Designing a minibinder against a GIY-YIG domain protein

How does a small protein cover greasy side chains, charged glutamates and the polar backbone of a strand all at once? That is the problem posed by this site on a GIY-YIG domain-containing protein from Bacteria candidate phyla. All structures and outcomes here are computed predictions of interface quality, untested by experiment.

The target sequence: MYYVYLLVSLKTKELYIGYTNNLEKRLGAHNTNKSYSTKNKGPWIVVYCEMYKSKEDAKIREHRLKNYGQALNELKKRITGSLSLANLVREEVYKFGT

The 77-residue starting binder: SEREREKERARNRLHREAVAALARASPGEIRAVLREYRQKYAAAGFTEDEIRVELVMVVNGFLIAPDGGLLSSLRNQ

A model of the two together, with the target as the first chain:
């Protein structure tokens, strides 16, 4: 099973798109600065994921989301609740020490 | 050391407990659960920066769990 996922940085509010066959392990790597592509931009909250049986299908979907802004923008319109939850977490978790 | 092993055991236990607590929480209870576990991690000797990482991993664990209510609707698209 392969996952295509979307993260929001609590620090920069930047979006990150990736794929993996082990979502929990990959999220841990992103949030302990063990991933070069997301290093120093953490912490990250998952706001969306999709599942594919085919690795090739997952890679095609990841590429489309990364390289076609219309596809990403349409996805964001469907996940406003999850984006709002990410902001709640940012307030309670990232900013609690200020 | 024994203190480091105790801290790691506490981390693993608190993570599992916090994820389960989020899975049972309504949306309006999420803030309270995060605040409760912030205090529990602090009592177990975690620093503020460590707690920030741990709570983010708790939220992500809840969101990707099979029974994580908020993420299940995201997966069906």
């Amino acid at each position: 099973m392969y996952y295509v996922y979307l993260l929001v940085s609590l620090k920069t509010k930047e979006l990150y798109i990736g794929y993996t066959n082990n979502l929990e392990k990959r999220l841990g790597a992103h949030n302990t600065n063990k991933s070069y592509s997301t290093k120093n931009k953490g912490p990250w909250i998952v706001v969306y994921c999709e599942m594919y049986k085919s690795k090739e299908d997952a890679k095609i979907r990841e590429h489309r989301l990364k390289n076609y802004g219309q596809a990403l923008n349409e996805l964001k319109k469907r996940i406003t609740g999850s984006l709002s939850l990410a902001n709640l977490v940012r307030e309670e978790v990232y900013k609690f020490g200020t | 050391s024994e203190r480091e092993r105790e801290k790691e055991r506490a981390r693993n236990r608190l993570h599992r407990e916090a994820v389960a607590a989020l899975a049972r929480a309504s949306p309006g209870e999420i803030r309270a659960v995060l605040r409760e576990y912030r205090q529990k991690y602090a009592a177990a000797g975690f620093t503020e920066d460590e707690i920030r990482v741990e709570l983010v991993m708790v939220v992500n664990g809840f969101l990707i769990a099979p029974d994580g209510g908020l993420l299940s609707s995201l997966r069906n698209q």

The binder's second helix lies along target residues L85 to F96, while its third also reaches target P43 to V46 and L23 to N31. Each variant is made from the incumbent, the best design so far, and compared with it.

What does R52Y do in the third helix? It gives a predicted loss. The arginine rests against target V93, Y94 and F96; tyrosine keeps the first two but trades F96 for P43. Binder N60 also stops packing against target V46, which may contribute.

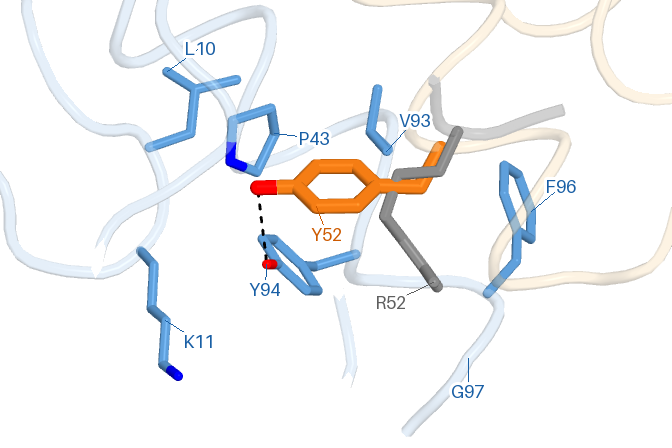
R52Y near target P43, V93, Y94 and F96, with the old side chain gray, the new one orange and target residues blue. These views use one predicted model apiece and draw its polar contacts as dashes; the text follows the consensus of the predictions, so the two can differ.

How does R35M+I51H fare? The pair is a predicted loss. Methionine cannot keep the arginine's salt bridge to target E92, and the more polar histidine gives up the isoleucine's contact with target F96. Either could be responsible.

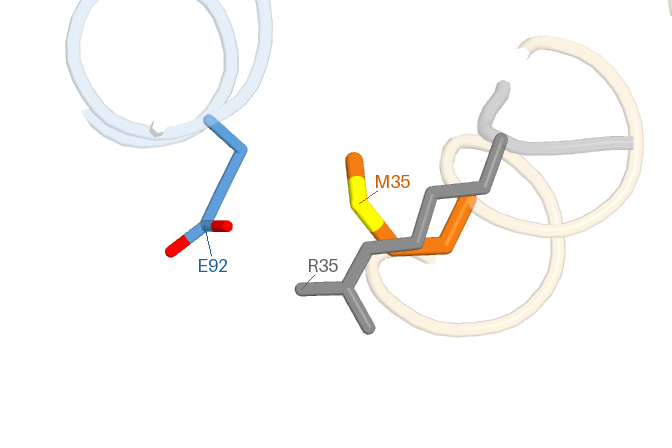
R35M beside target E92.

What about N60F+L74F? The predicted loss is large. Binder N60 hydrogen-bonds to the backbone of target W44 and V46, which a phenylalanine ring cannot do. The ring instead meets target L23, E24 and L27, and binder I64 loses two of those partners. This probably outweighs the firmer contact of binder F74 with target C49.

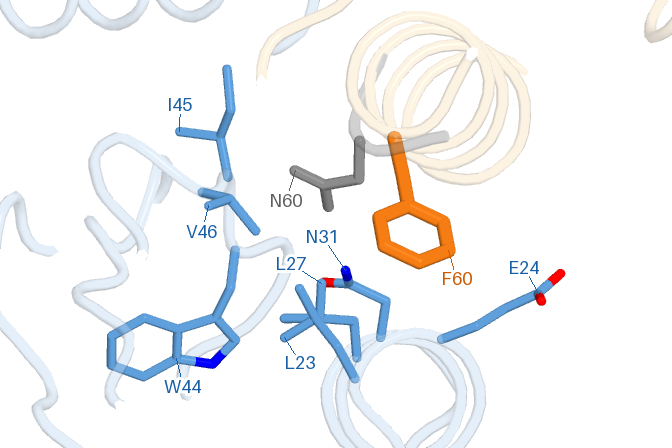
N60F among target L23, E24, L27, W44 and V46.

Where does R31H+L70W+L71R land? It comes out as a large predicted loss. Histidine replaces salt bridges to target E91 and E92 with a hydrogen bond to E92. In the binder's loop, W70 gains packing along target V46 to C49, while R71 finds no stable partner. The added surface apparently cannot compensate.

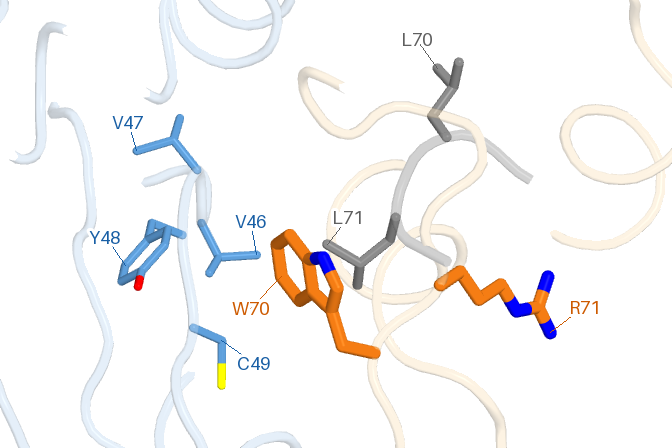
L70W+L71R by target V46 to C49, with the old binder laid onto the new pose.

Does R38K matter in the second helix? It brings a predicted gain and joins the incumbent. Lysine keeps the arginine's contact with target F96, adds a salt bridge to E92 and hydrogen-bonds to the backbone of E92 and K95. The shorter side chain seems to place its charge better.

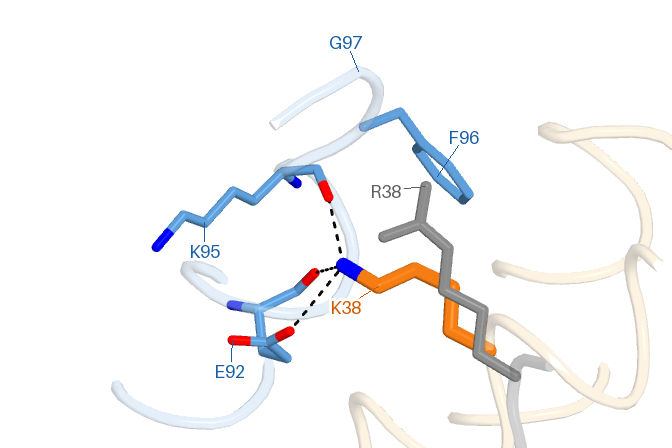
R38K with target E92, K95 and F96.

What follows from I64R+L74V? A predicted loss does, along with a shifted pose. Binder I64 lies against target L23, E24 and L27, whereas arginine only grazes E24. Valine drops the leucine's contacts with target C49 and M51. Both edits remove hydrophobic packing, the likely cost.

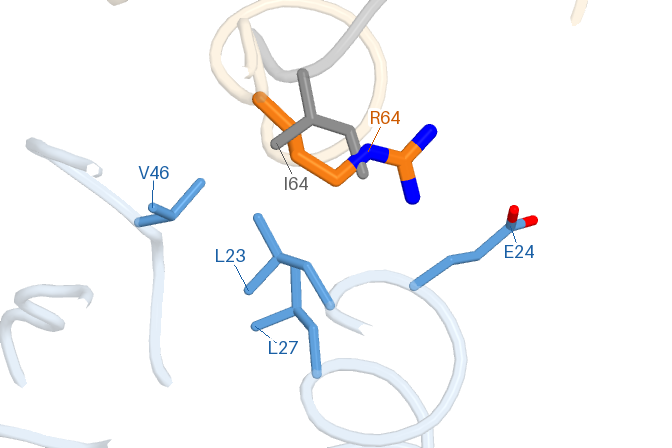
I64R near target L23, E24 and L27.

How about K40R? The prediction is essentially unchanged, and the incumbent stays. Neither side chain makes a lasting target contact from this spot on the second helix, and the charge is the same.

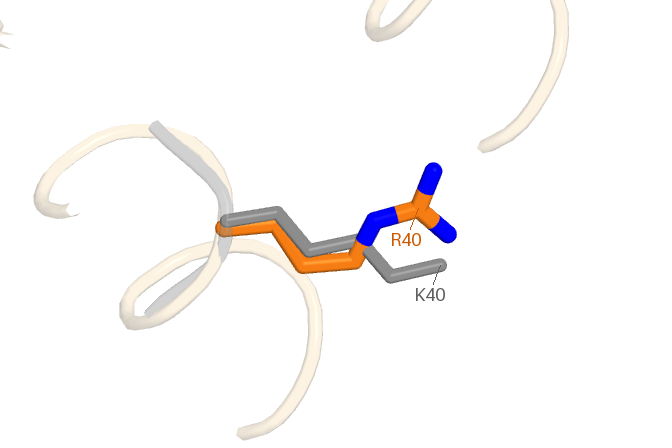
K40R, with no target residue close enough to draw.

What happens with R31Q+K38A? The result is a predicted tie, so neither edit is kept. Glutamine exchanges salt bridges for hydrogen bonds to target E91 and the backbone of L88, alanine abandons all the lysine's contacts, and binder M57 picks up target N31. The contacts do not readily explain why the lysine can be spared.

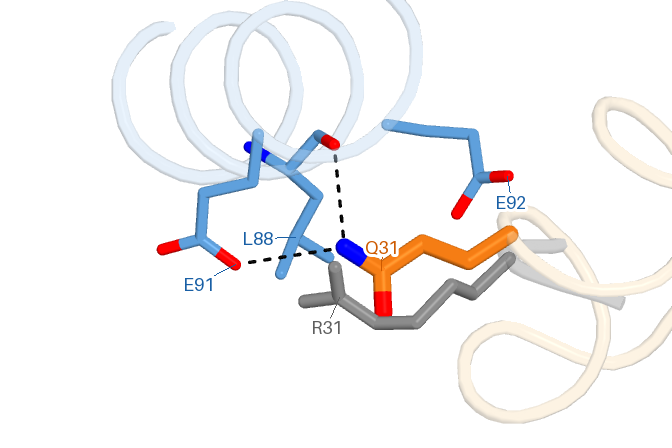
R31Q beside target L88, E91 and E92.

How does L34R+I64Y+L74V compare? It suffers a large predicted loss, and the binder cannot be placed reliably. In the incumbent, L34 touches target V89 and E92, I64 meets the target helix around L27, and L74 covers target C49 and M51. Disturbing three hydrophobic contacts together may be too much.

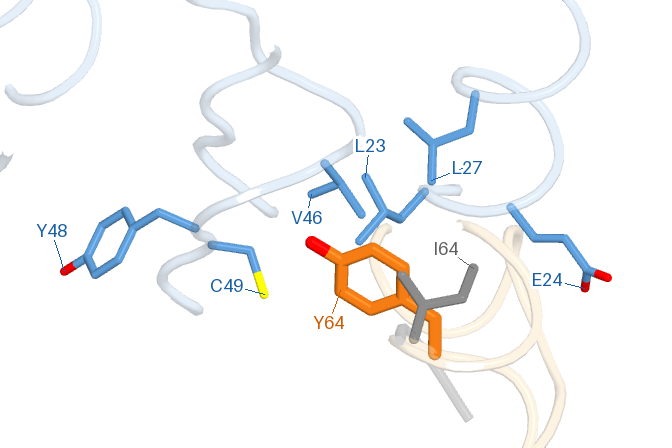
I64Y near target L23, E24 and L27, with the variant laid onto the earlier design's pose.

What comes of V59M+N60M? The outcome is a large predicted loss. Binder M59 keeps target I45 and V89 and adds L85, while binder L34 slips off target V89 and E92. Methionine at 60 still packs but forms no hydrogen bonds to the target strand, a plausible cause shared with the phenylalanine variant.

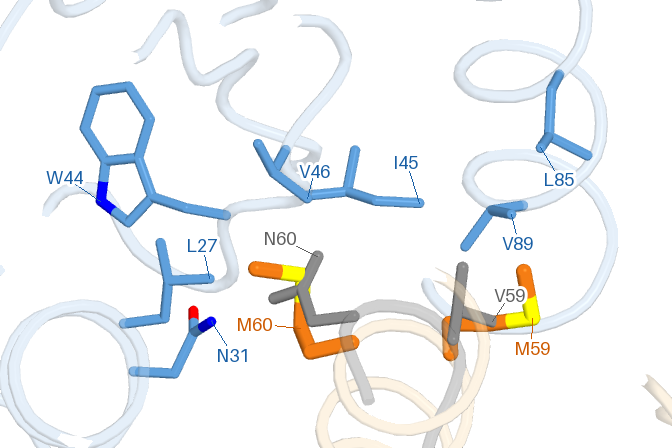
V59M+N60M among target W44, I45, V46, L85 and V89.

And I51W+I64N+L71F? This is a large predicted loss. Tryptophan loses the isoleucine's hold on target F96, and asparagine leaves target L23, E24 and L27, of which binder F71 recovers only L23. Binder K38 also loses its salt bridge, so there are several suspects.

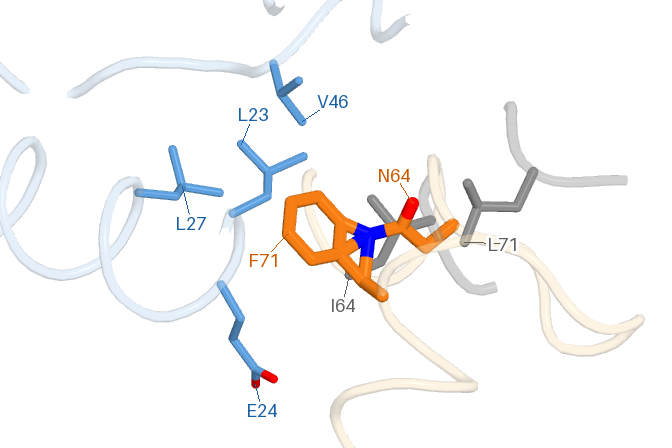
I64N+L71F by target L23, E24 and L27, with the old binder laid onto the new pose.

What does L55I+V56A do in the third helix? It yields a predicted gain, and both edits carry forward. Isoleucine keeps the contact with target V93, while alanine keeps target P43 and lets go of L10. No new contact accounts for the improvement, though alanine's preference for helices might help.

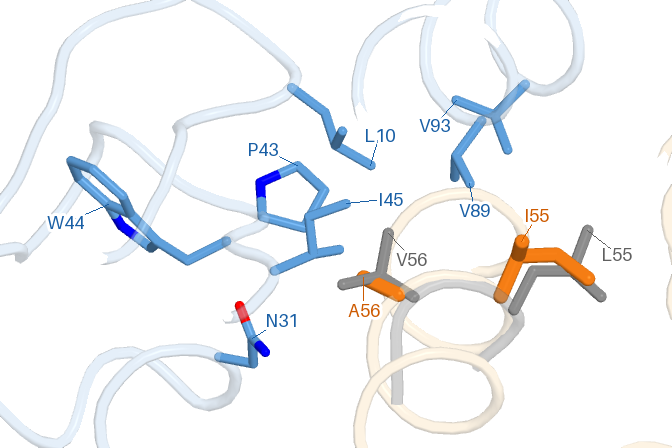
L55I+V56A near target L10, P43 and V93.

How does K38L+F62W+L71D turn out? A predicted gain makes it the incumbent. Leucine swaps the lysine's polar bonds for packing against target E92, V93 and F96. Tryptophan reaches target L85, where phenylalanine had no steady partner. Position 71, previously just brushing the target, now pairs backbone to backbone with its C49, touches I79 and hydrogen-bonds to S82. Any of the three may contribute.

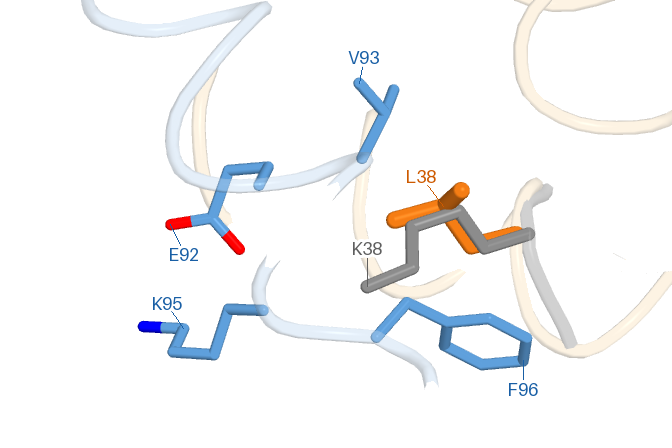
K38L against target E92, V93 and F96.

What if L38R+D71L restores two starting residues? The design takes a predicted loss. Arginine forms a salt bridge with target E92 but leaves V93, and binder R31 loses its own bridge to E92. Leucine at 71 touches target Y3 in place of the bonds to C49 and S82. With binder W62 still present, at least one of L38 and D71 appears to matter.

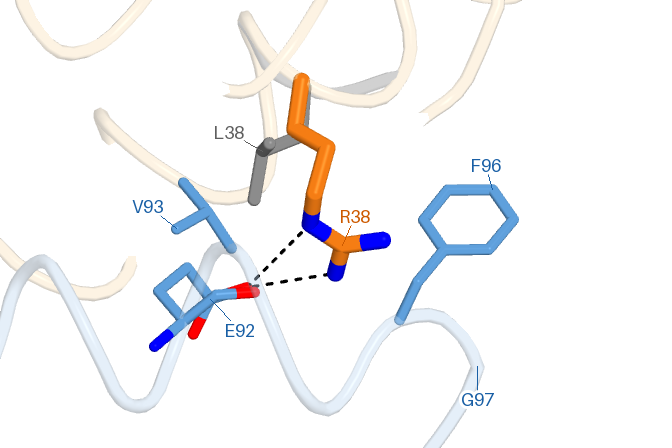
L38R with target E92, V93 and F96.

What is the effect of I55W alone? It causes a large predicted loss. Both side chains touch target V93, but binder R52 loses its hydrogen bond to that residue's backbone. Since leucine and isoleucine both fit here, the bulky ring probably crowds the interface.

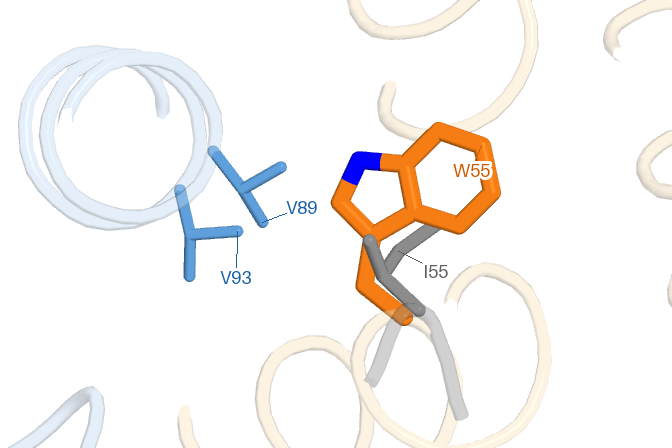
I55W beside target V89 and V93.

Where does Q39L+R52F+N60L leave the design? It ends in a large predicted loss and a shifted pose. Binder L39 packs against target F96, which glutamine only skimmed. However, binder F52 forfeits the hydrogen bond to the backbone of target V93, and L60 those to target W44 and V46. Greasy contacts seem a poor substitute for these directional bonds.

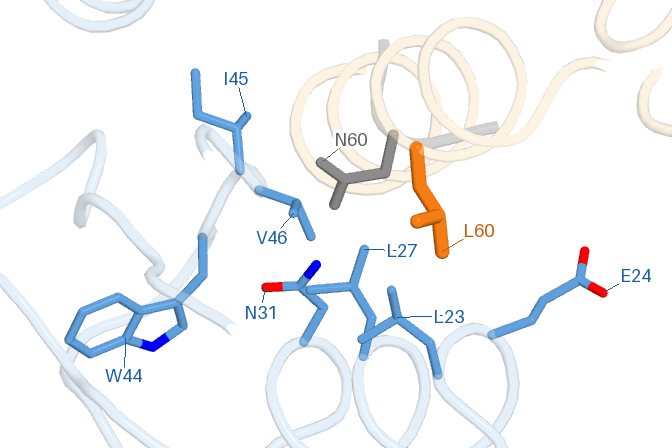
N60L among target L23, E24, L27, W44 and V46.

What does R52M+I55W+Q77K produce? The predicted loss is large. Methionine touches target P43 and V93 but loses Y94 and the backbone hydrogen bond, while the terminal lysine hardly reaches target K53. Tryptophan still meets target V93, and given its effect alone, it could explain the result.

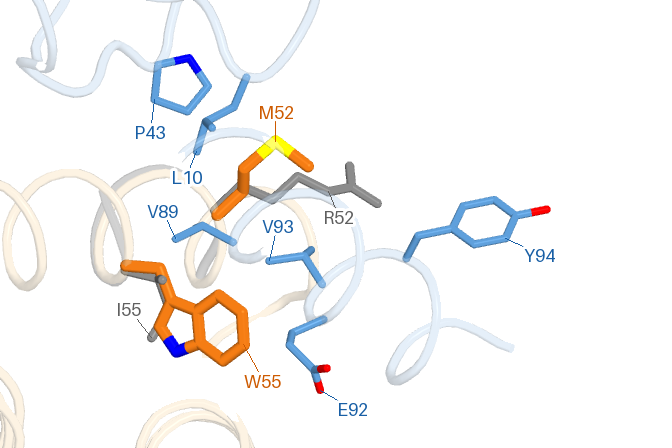
R52M+I55W near target P43, V89, V93 and Y94.

The best design overall carries R38L+L55I+V56A+F62W+L71D, a large predicted gain over the start, and its modelled interface is confident.

Its sequence: SEREREKERARNRLHREAVAALARASPGEIRAVLREYLQKYAAAGFTEDEIRVEIAMVVNGWLIAPDGGLDSSLRNQ

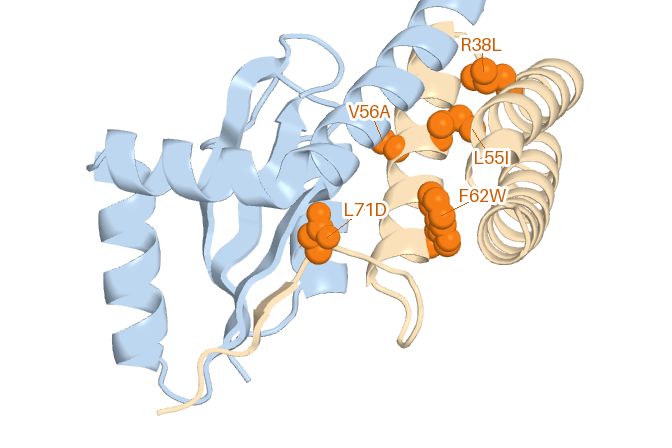
The final complex, with the target pale blue, the binder pale orange and side chains that differ from the start as orange spheres.

Along the target helix from L85 to F96, the predictions favor moderately sized aliphatic side chains at binder positions 34, 38, 55 and 59, with W62 reaching target L85. Around them, binder R31 and R35 pair with the target's glutamates, and R52 bonds to the backbone of target V93.

At the target's strands, they favor a small A56 against target P43 and an asparagine at 60 to bond with the backbone of target W44 and V46. Nearby, hydrophobic binder I64 and L74 cover target L27 and M51. Binder D71 bonds to target S82 and, with S73 and R75, pairs with the backbone of target C49 and M51.

The clearest thing to avoid is tryptophan at 55. The predictions also disfavor hydrophobic replacements for binder N60, replacing R52, and polar or charged residues at 64, although most of that evidence comes from combined edits.